Designing a minibinder for ribosomal silencing factor RsfS

The target is ribosomal silencing factor RsfS from Actinomycetota: MEAQEIVEIAAQAAAEKLATDISIIDVSSIFVITDYFMICSGQTGRQVQTIAENIEDKLRELKVRKIGLEGDKEKSWILLDFGAVIVHIFTQEQRNFYQLEKLWSDAPRRTWETG

Our starting minibinder: MFEAFIREMERIGRRHGGRARRFYERLLPIARDPSLSIRQKGRRMRAAKDALRLSPDIMREARRAAVLAPLAQQ

Computed backbone of the complex, before any changes:
Amino acid sequence: MEAQEIVEIAAQAAAEKLATDISIIDVSSIFVITDYFMICSGQTGRQVQTIAENIEDKLRELKVRKIGLEGDKEKSWILLDFGAVIVHIFTQEQRNFYQLEKLWSDAPRRTWETG
Amino acid sequence: MFEAFIREMERIGRRHGGRARRFYERLLPIARDPSLSIRQKGRRMRAAKDALRLSPDIMREARRAAVLAPLAQQ
Repeated sequence: MEAQEIVEIAAQAAAEKLATDISIIDVSSIFVITDYFMICSGQTGRQVQTIAENIEDKLRELKVRKIGLEGDKEKSWILLDFGAVIVHIFTQEQRNFYQLEKLWSDAPRRTWETG
Repeated sequence: MFEAFIREMERIGRRHGGRARRFYERLLPIARDPSLSIRQKGRRMRAAKDALRLSPDIMREARRAAVLAPLAQQ
């Protein structure tokens, strides 16, 4: 499955669990170790975990399994590593604190819009 | 942009030797070359990655380091 398909499925799965501000960043032309970052927000650590679980479930149904998982104990941040796609799910407070999008300001990006 | 990642690749290269060390050795001059645009650096670094065919475990370690290093933000 191509990296763009993986990141779009992840974005749709995040939207299904009401993730907000879903941002897709194409780093494939400027970074060596992955092709896409997806960054999104949940309102609580519970929602962050629910978003992560749905992303993982939808991709697993398509035979795409995560190869890495990171996060804090409060679930204020979860990282899912799918190789060519890396997903960050934050509470809004942690997203504002880290501001990861600014590190990749030279890369094409889009906001995922499902209506 | 690449400084934290290159520092982590030096550490990974020392720990594993072999192809991981050679990957660091190829990345460093590319990252330091002021005549290359960011896209030219990215393209050359990917060519080095592809040529060395690092093991999946080393690539996962490199990805983990690259994404976690910015979050550590001294």

Every structure and outcome here is computed, so the effects on binding are predictions, not measurements.

Trial 1. We change R to K at position 63, in the binder's fourth helix, where arginine touches the target's I33 and G83 and forms a salt bridge with D81. The variant ranks lower than the starting design, which stays as our template, the best design so far. Lysine keeps the salt bridge and hydrogen-bonds to the G83 backbone, so charge alone seems insufficient. Arginine's broad, flat tip may fit better.

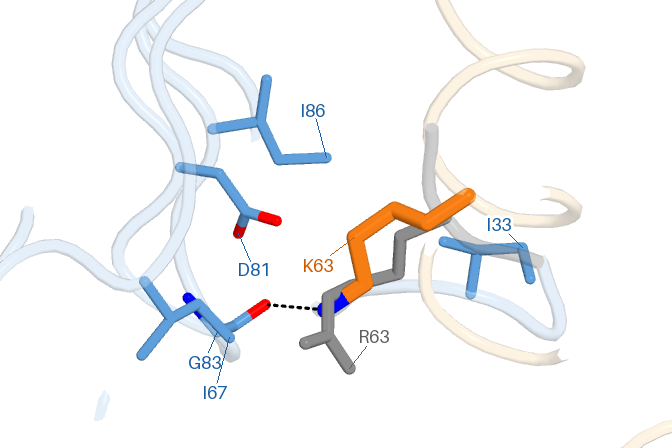
R to K at position 63 near target I33, D81 and G83, with the old side chain gray, the new one orange and target residues blue. Each close-up shows one of several predicted models, with close polar atoms joined by dashes; a bond that most other predictions lack is treated as absent in the text.

Trial 2. In the same helix, we change P to L at position 70, where proline rests against target L103. This is expected to help, and the variant becomes the template. Leucine reaches target F31 and W104 as well as L103. The added nonpolar contact may contribute, as may removing proline, which lacks the backbone NH that a helix uses for hydrogen bonding.

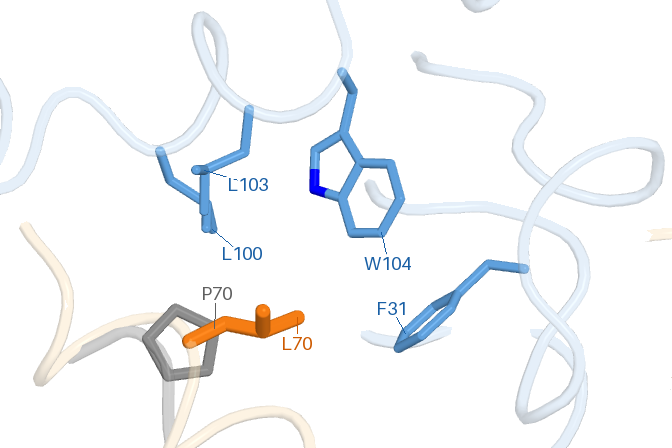
P to L at position 70, beside target F31, L103 and W104.

Trial 3. Two changes come together: V to I at position 67 and L to Q at position 70. The valine touches target L79, and the leucine F31, L103 and W104. The pair scores above the template, and we keep both. Isoleucine extends to target F37 and I86, while glutamine retains only L103. Fuller packing at 67 could explain the gain, but we cannot divide the credit. Leucine's extra contacts are apparently dispensable in this combination.

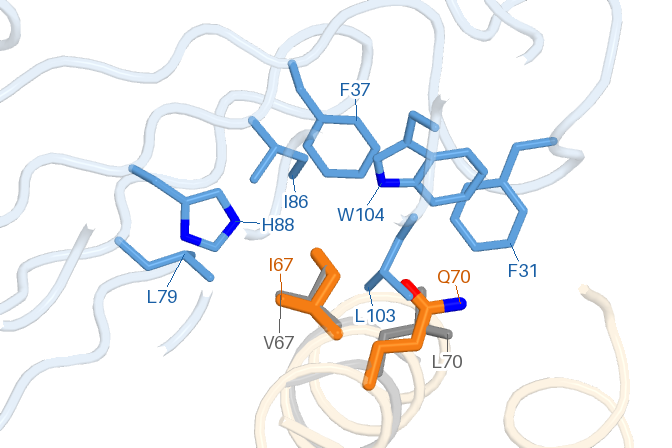
V to I at position 67 and L to Q at position 70, with target F37, L79, I86 and L103.

Trial 4. We change R to F at position 63, replacing the side chain that meets target I33, D81 and G83. This is predicted to be very harmful. The binder adopts a different pose, with phenylalanine against target F37, W77, L79, H88 and W104. Losing the salt bridge to D81 probably removes an anchor for the original arrangement.

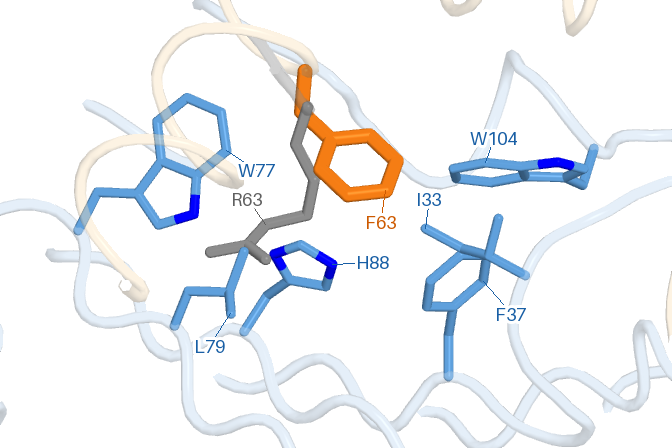
R to F at position 63, with the old binder laid onto the new pose, near target F37, W77, L79 and H88.

Trial 5. In the binder's third helix, we change R to F at position 39, where arginine hydrogen-bonds to the backbone of target D106. The change is predicted to be harmless but no real improvement, so the template stands. Phenylalanine lies against target S29 and I30 instead. Neither set of contacts seems to count for much.

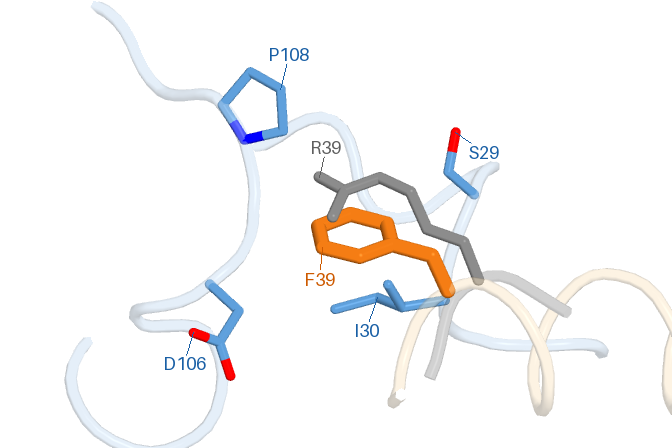
R to F at position 39, near target S29, I30 and D106.

Trial 6. We change A to T at position 66, where the fourth helix only grazes target F31 and I33. The variant ranks higher and becomes the template. Threonine packs against I33, and the binder's R63 gains a hydrogen bond to that residue's backbone and a contact with target I86, though the binder's I67 loses target F37. The larger side chain may fill a gap and help seat the arginine.

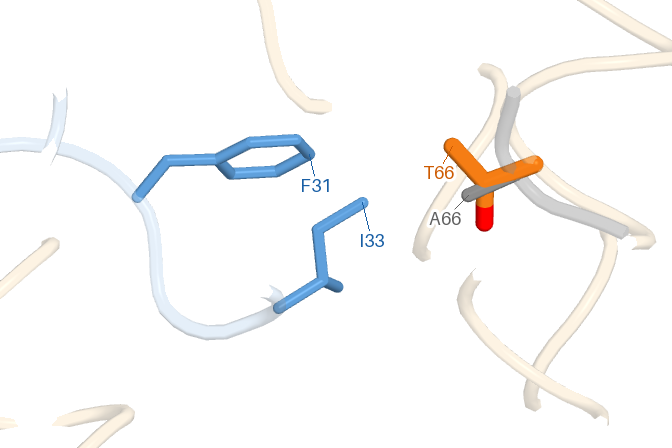
A to T at position 66, beside target F31 and I33.

Trial 7. We change R to H at position 63. Arginine now holds the target's I33 backbone, pairs with D81 and packs against G83 and I86. The result scores far below the template. Histidine touches only target I33 and F37, and the binder's T66 loses its contact. Shorter and mostly uncharged, histidine probably cannot replace either polar link.

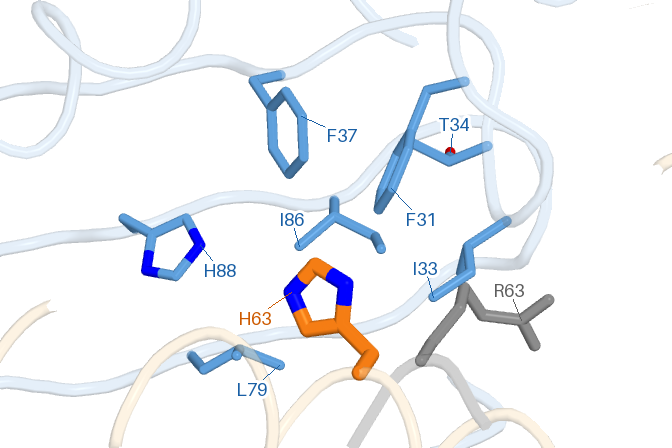
R to H at position 63, near target I33, F37 and I86.

Trial 8. Next we change R to M at position 63, again replacing the partner of target D81 and the I33 backbone. This is expected to hurt badly. The prediction settles on no reliable pose, so we have no new contacts to read. Methionine is long and flexible but has no charge or hydrogen-bond donor, which suggests that reach alone is inadequate.

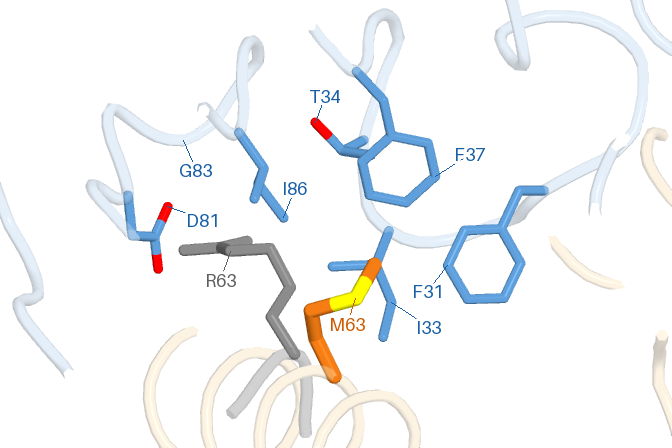
R to M at position 63, with target I33, D81, G83 and I86.

Trial 9. We change R to E at position 39, where the template's arginine only brushes target S29 and I30. The variant ranks about level with the template, and we leave it aside. Glutamate touches I30. With positive, negative and aromatic side chains faring alike, this position seems peripheral to the interface.

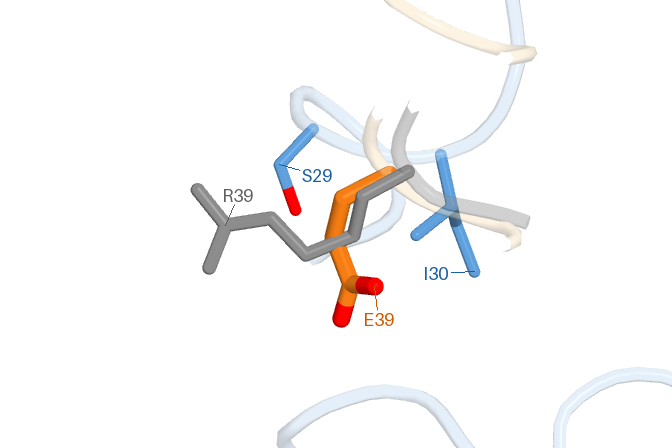
R to E at position 39, beside target S29 and I30.

Trial 10. We change F to Y at position 5, in the first helix, and R to S at position 60, in the fourth. The phenylalanine covers target F31, V32 and I33, and the arginine touches the target's I67. Together the changes rank far lower than the template. Tyrosine loses F31, while serine keeps the target's I67 and hydrogen-bonds to D81. The binder's R63 also loses its bond to the I33 backbone. A hydroxyl may sit poorly on the nonpolar loop, or serine may disturb the D81 site, but neither change is tested alone.

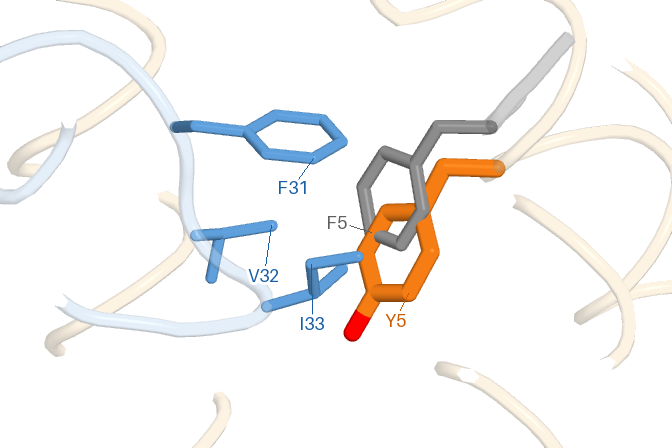
F to Y at position 5, against target F31, V32 and I33.

Trial 11. Near the end of the fourth helix, we change L to F at position 71, where leucine sits among target W77, Y98 and L100. The prediction is that this is harmful. Phenylalanine keeps all three partners and adds target H88 and F90, so lost contacts are not the explanation. A rigid ring may fit this hydrophobic site less comfortably.

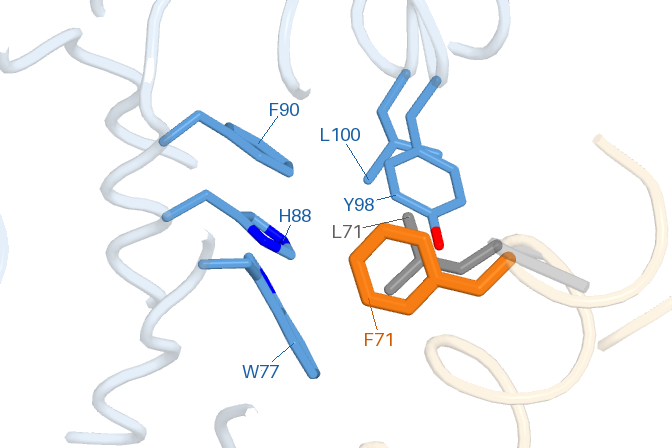
L to F at position 71, among target W77, H88, F90, Y98 and L100.

Trial 12. We change L to Y at position 71, in that same site formed by target W77, Y98 and L100. The variant scores below the template. Tyrosine makes phenylalanine's contacts plus a hydrogen bond to target H88, but the binder's L68 loses W77 and its R63 loses the I33 backbone bond. Both rings touch more and fare worse, which suggests they are too bulky.

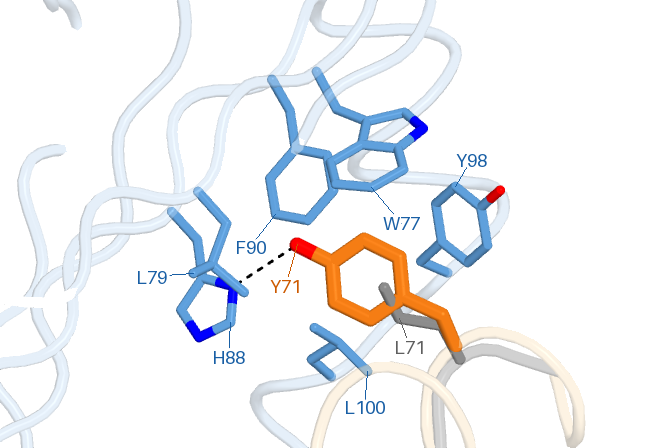
L to Y at position 71, among target W77, H88, Y98 and L100.

Trial 13. At the binder's C-terminus, we change Q to D at position 74, where glutamine leans on target Y98. This is expected to hurt. Aspartate finds no lasting contact with the target, perhaps because a shorter, charged side chain is a poor partner for the aromatic ring.

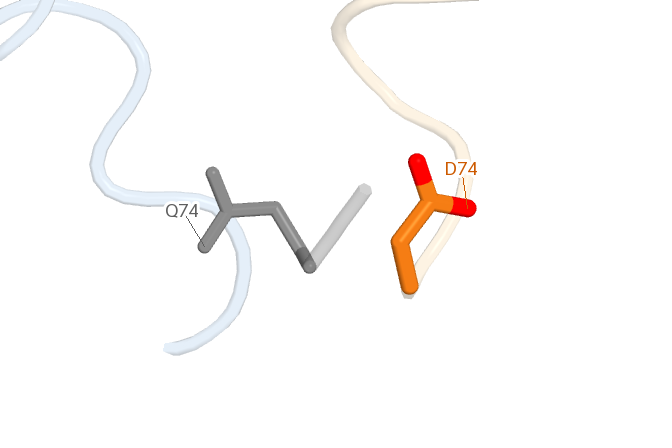
Q to D at position 74, with the old binder laid onto the new pose and no target residue close enough to draw.

Trial 14. We change R to Q at position 63, where arginine links target D81 to the I33 backbone. The variant ranks much lower, and no dependable pose emerges. Glutamine can donate hydrogen bonds, but it is shorter and neutral, so polarity alone appears insufficient.

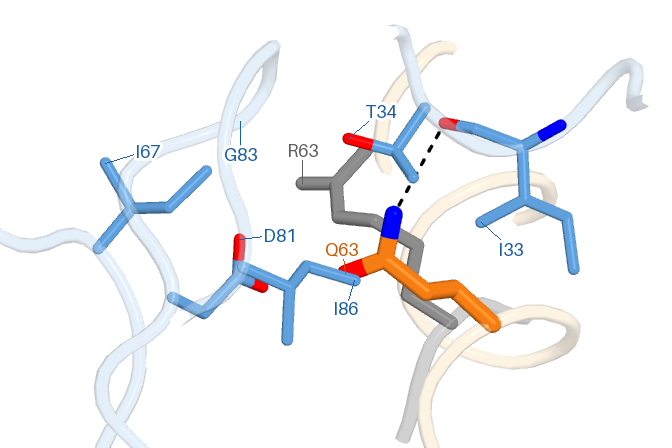
R to Q at position 63, with target I33, D81, G83 and I86.

Trial 15. We change R to L at position 63, where arginine combines its polar links with packing on target I33, G83 and I86. The change is predicted to be strongly harmful. Leucine contacts target F31, I33, F37 and I86, while the binder's R64 loses its packing on target E70. Nonpolar contact apparently cannot make up for the missing salt bridge and backbone bond.

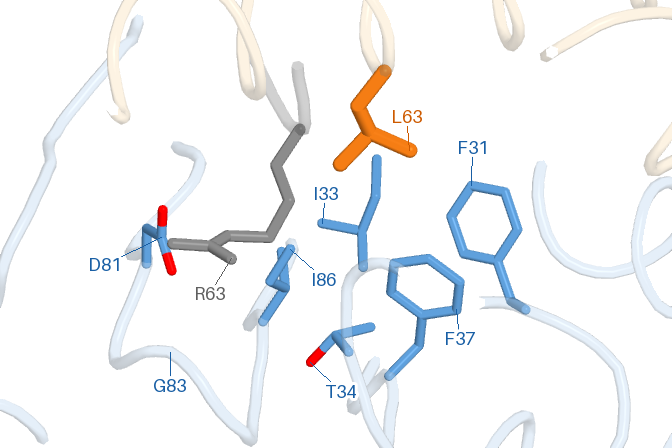
R to L at position 63, near target F31, I33, F37 and I86.

Trial 16. We change R to K at position 63, now in a template where arginine holds the target's I33 backbone as well as D81. This scores far below the template, a larger drop than in trial 1. Lysine keeps the salt bridge and bonds to the I33 and G83 backbones, yet the binder's F2 and F5 both lose target F31. The local contacts do not explain so large a penalty, though arginine's shape may help position the rest of the binder.

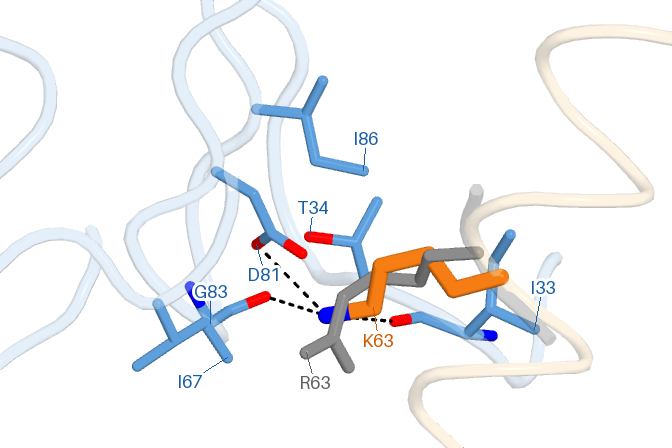
R to K at position 63, near target I33, D81, G83 and I86.

Trial 17. In the third helix, we change I to V at position 38, which touches target I30. This is predicted to be harmless, with no clear gain, and the template keeps isoleucine. Valine makes the same contact, so the extra carbon seems unnecessary.

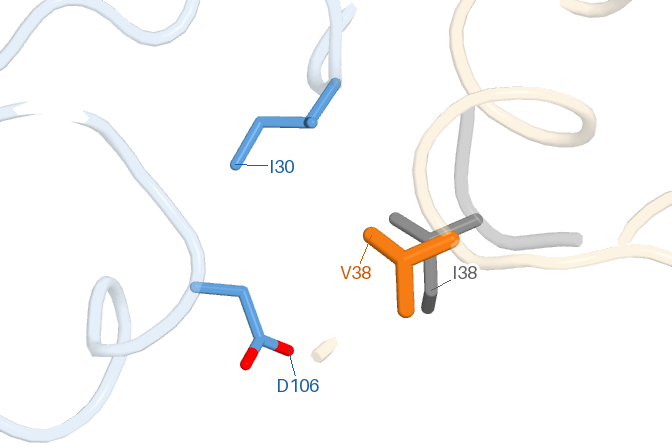
I to V at position 38, near target I30 and D106.

Trial 18. We change R to D at position 46, in the third helix, and I to V at position 67. The arginine hydrogen-bonds to the backbone of target S28, F31 and T34 and forms a salt bridge with D35. The isoleucine packs on target L79 and I86. The pair ranks lower than the template. Aspartate only skims target V32, and valine retains just L79. Losing the polar network and placing a negative charge near D35 is a plausible cause, but the thinner packing may also contribute.

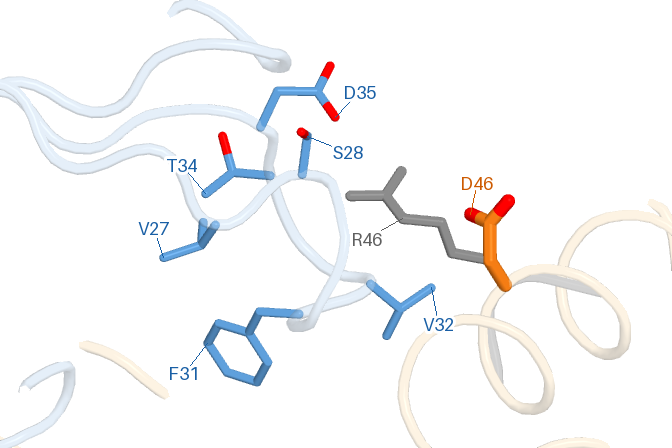
R to D at position 46, near target S28, F31, T34 and D35.

The best design overall is the template from trial 6: MFEAFIREMERIGRRHGGRARRFYERLLPIARDPSLSIRQKGRRMRAAKDALRLSPDIMREARRATILAQLAQQ

It carries A to T at position 66, V to I at position 67 and P to Q at position 70. It ranks far higher than the starting design, and its interface is predicted with confidence.

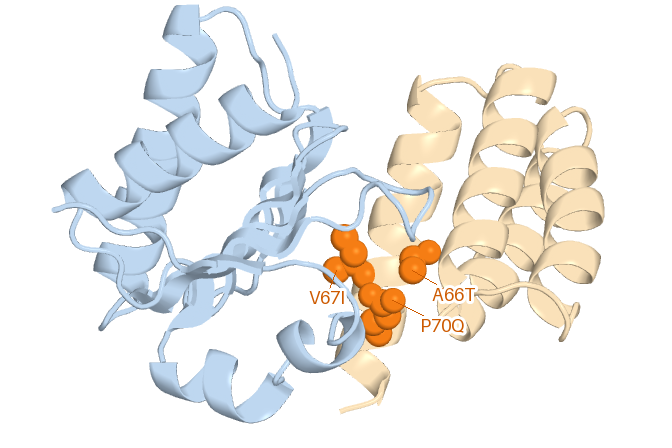
The final complex, with the target pale blue, the binder pale orange and the side chains that differ from the start as orange spheres.

So what does RsfS want from a binder? Above all, the predictions favor arginine at binder position 63, pairing with target D81 and holding the I33 backbone. Every replacement tried ranks lower, even lysine. They also support keeping the binder's R46, which grips the target loop from S28 to D35, and F5, which covers that loop's nonpolar residues, although both were only changed alongside another position.

Along the binder's fourth helix, the predictions favor moderate size: threonine at 66 against target I33, isoleucine at 67 against L79 and I86, and leucine at 71 among W77, Y98 and L100. The evidence for isoleucine comes only from paired changes. Leucine is favored over proline at 70, and glutamine serves there alongside the binder's I67. Binder positions 38 and 39 tolerate the changes tried. The predictions advise against aromatic rings at 71 and aspartate at 74, and against assuming that more contacts mean a better fit.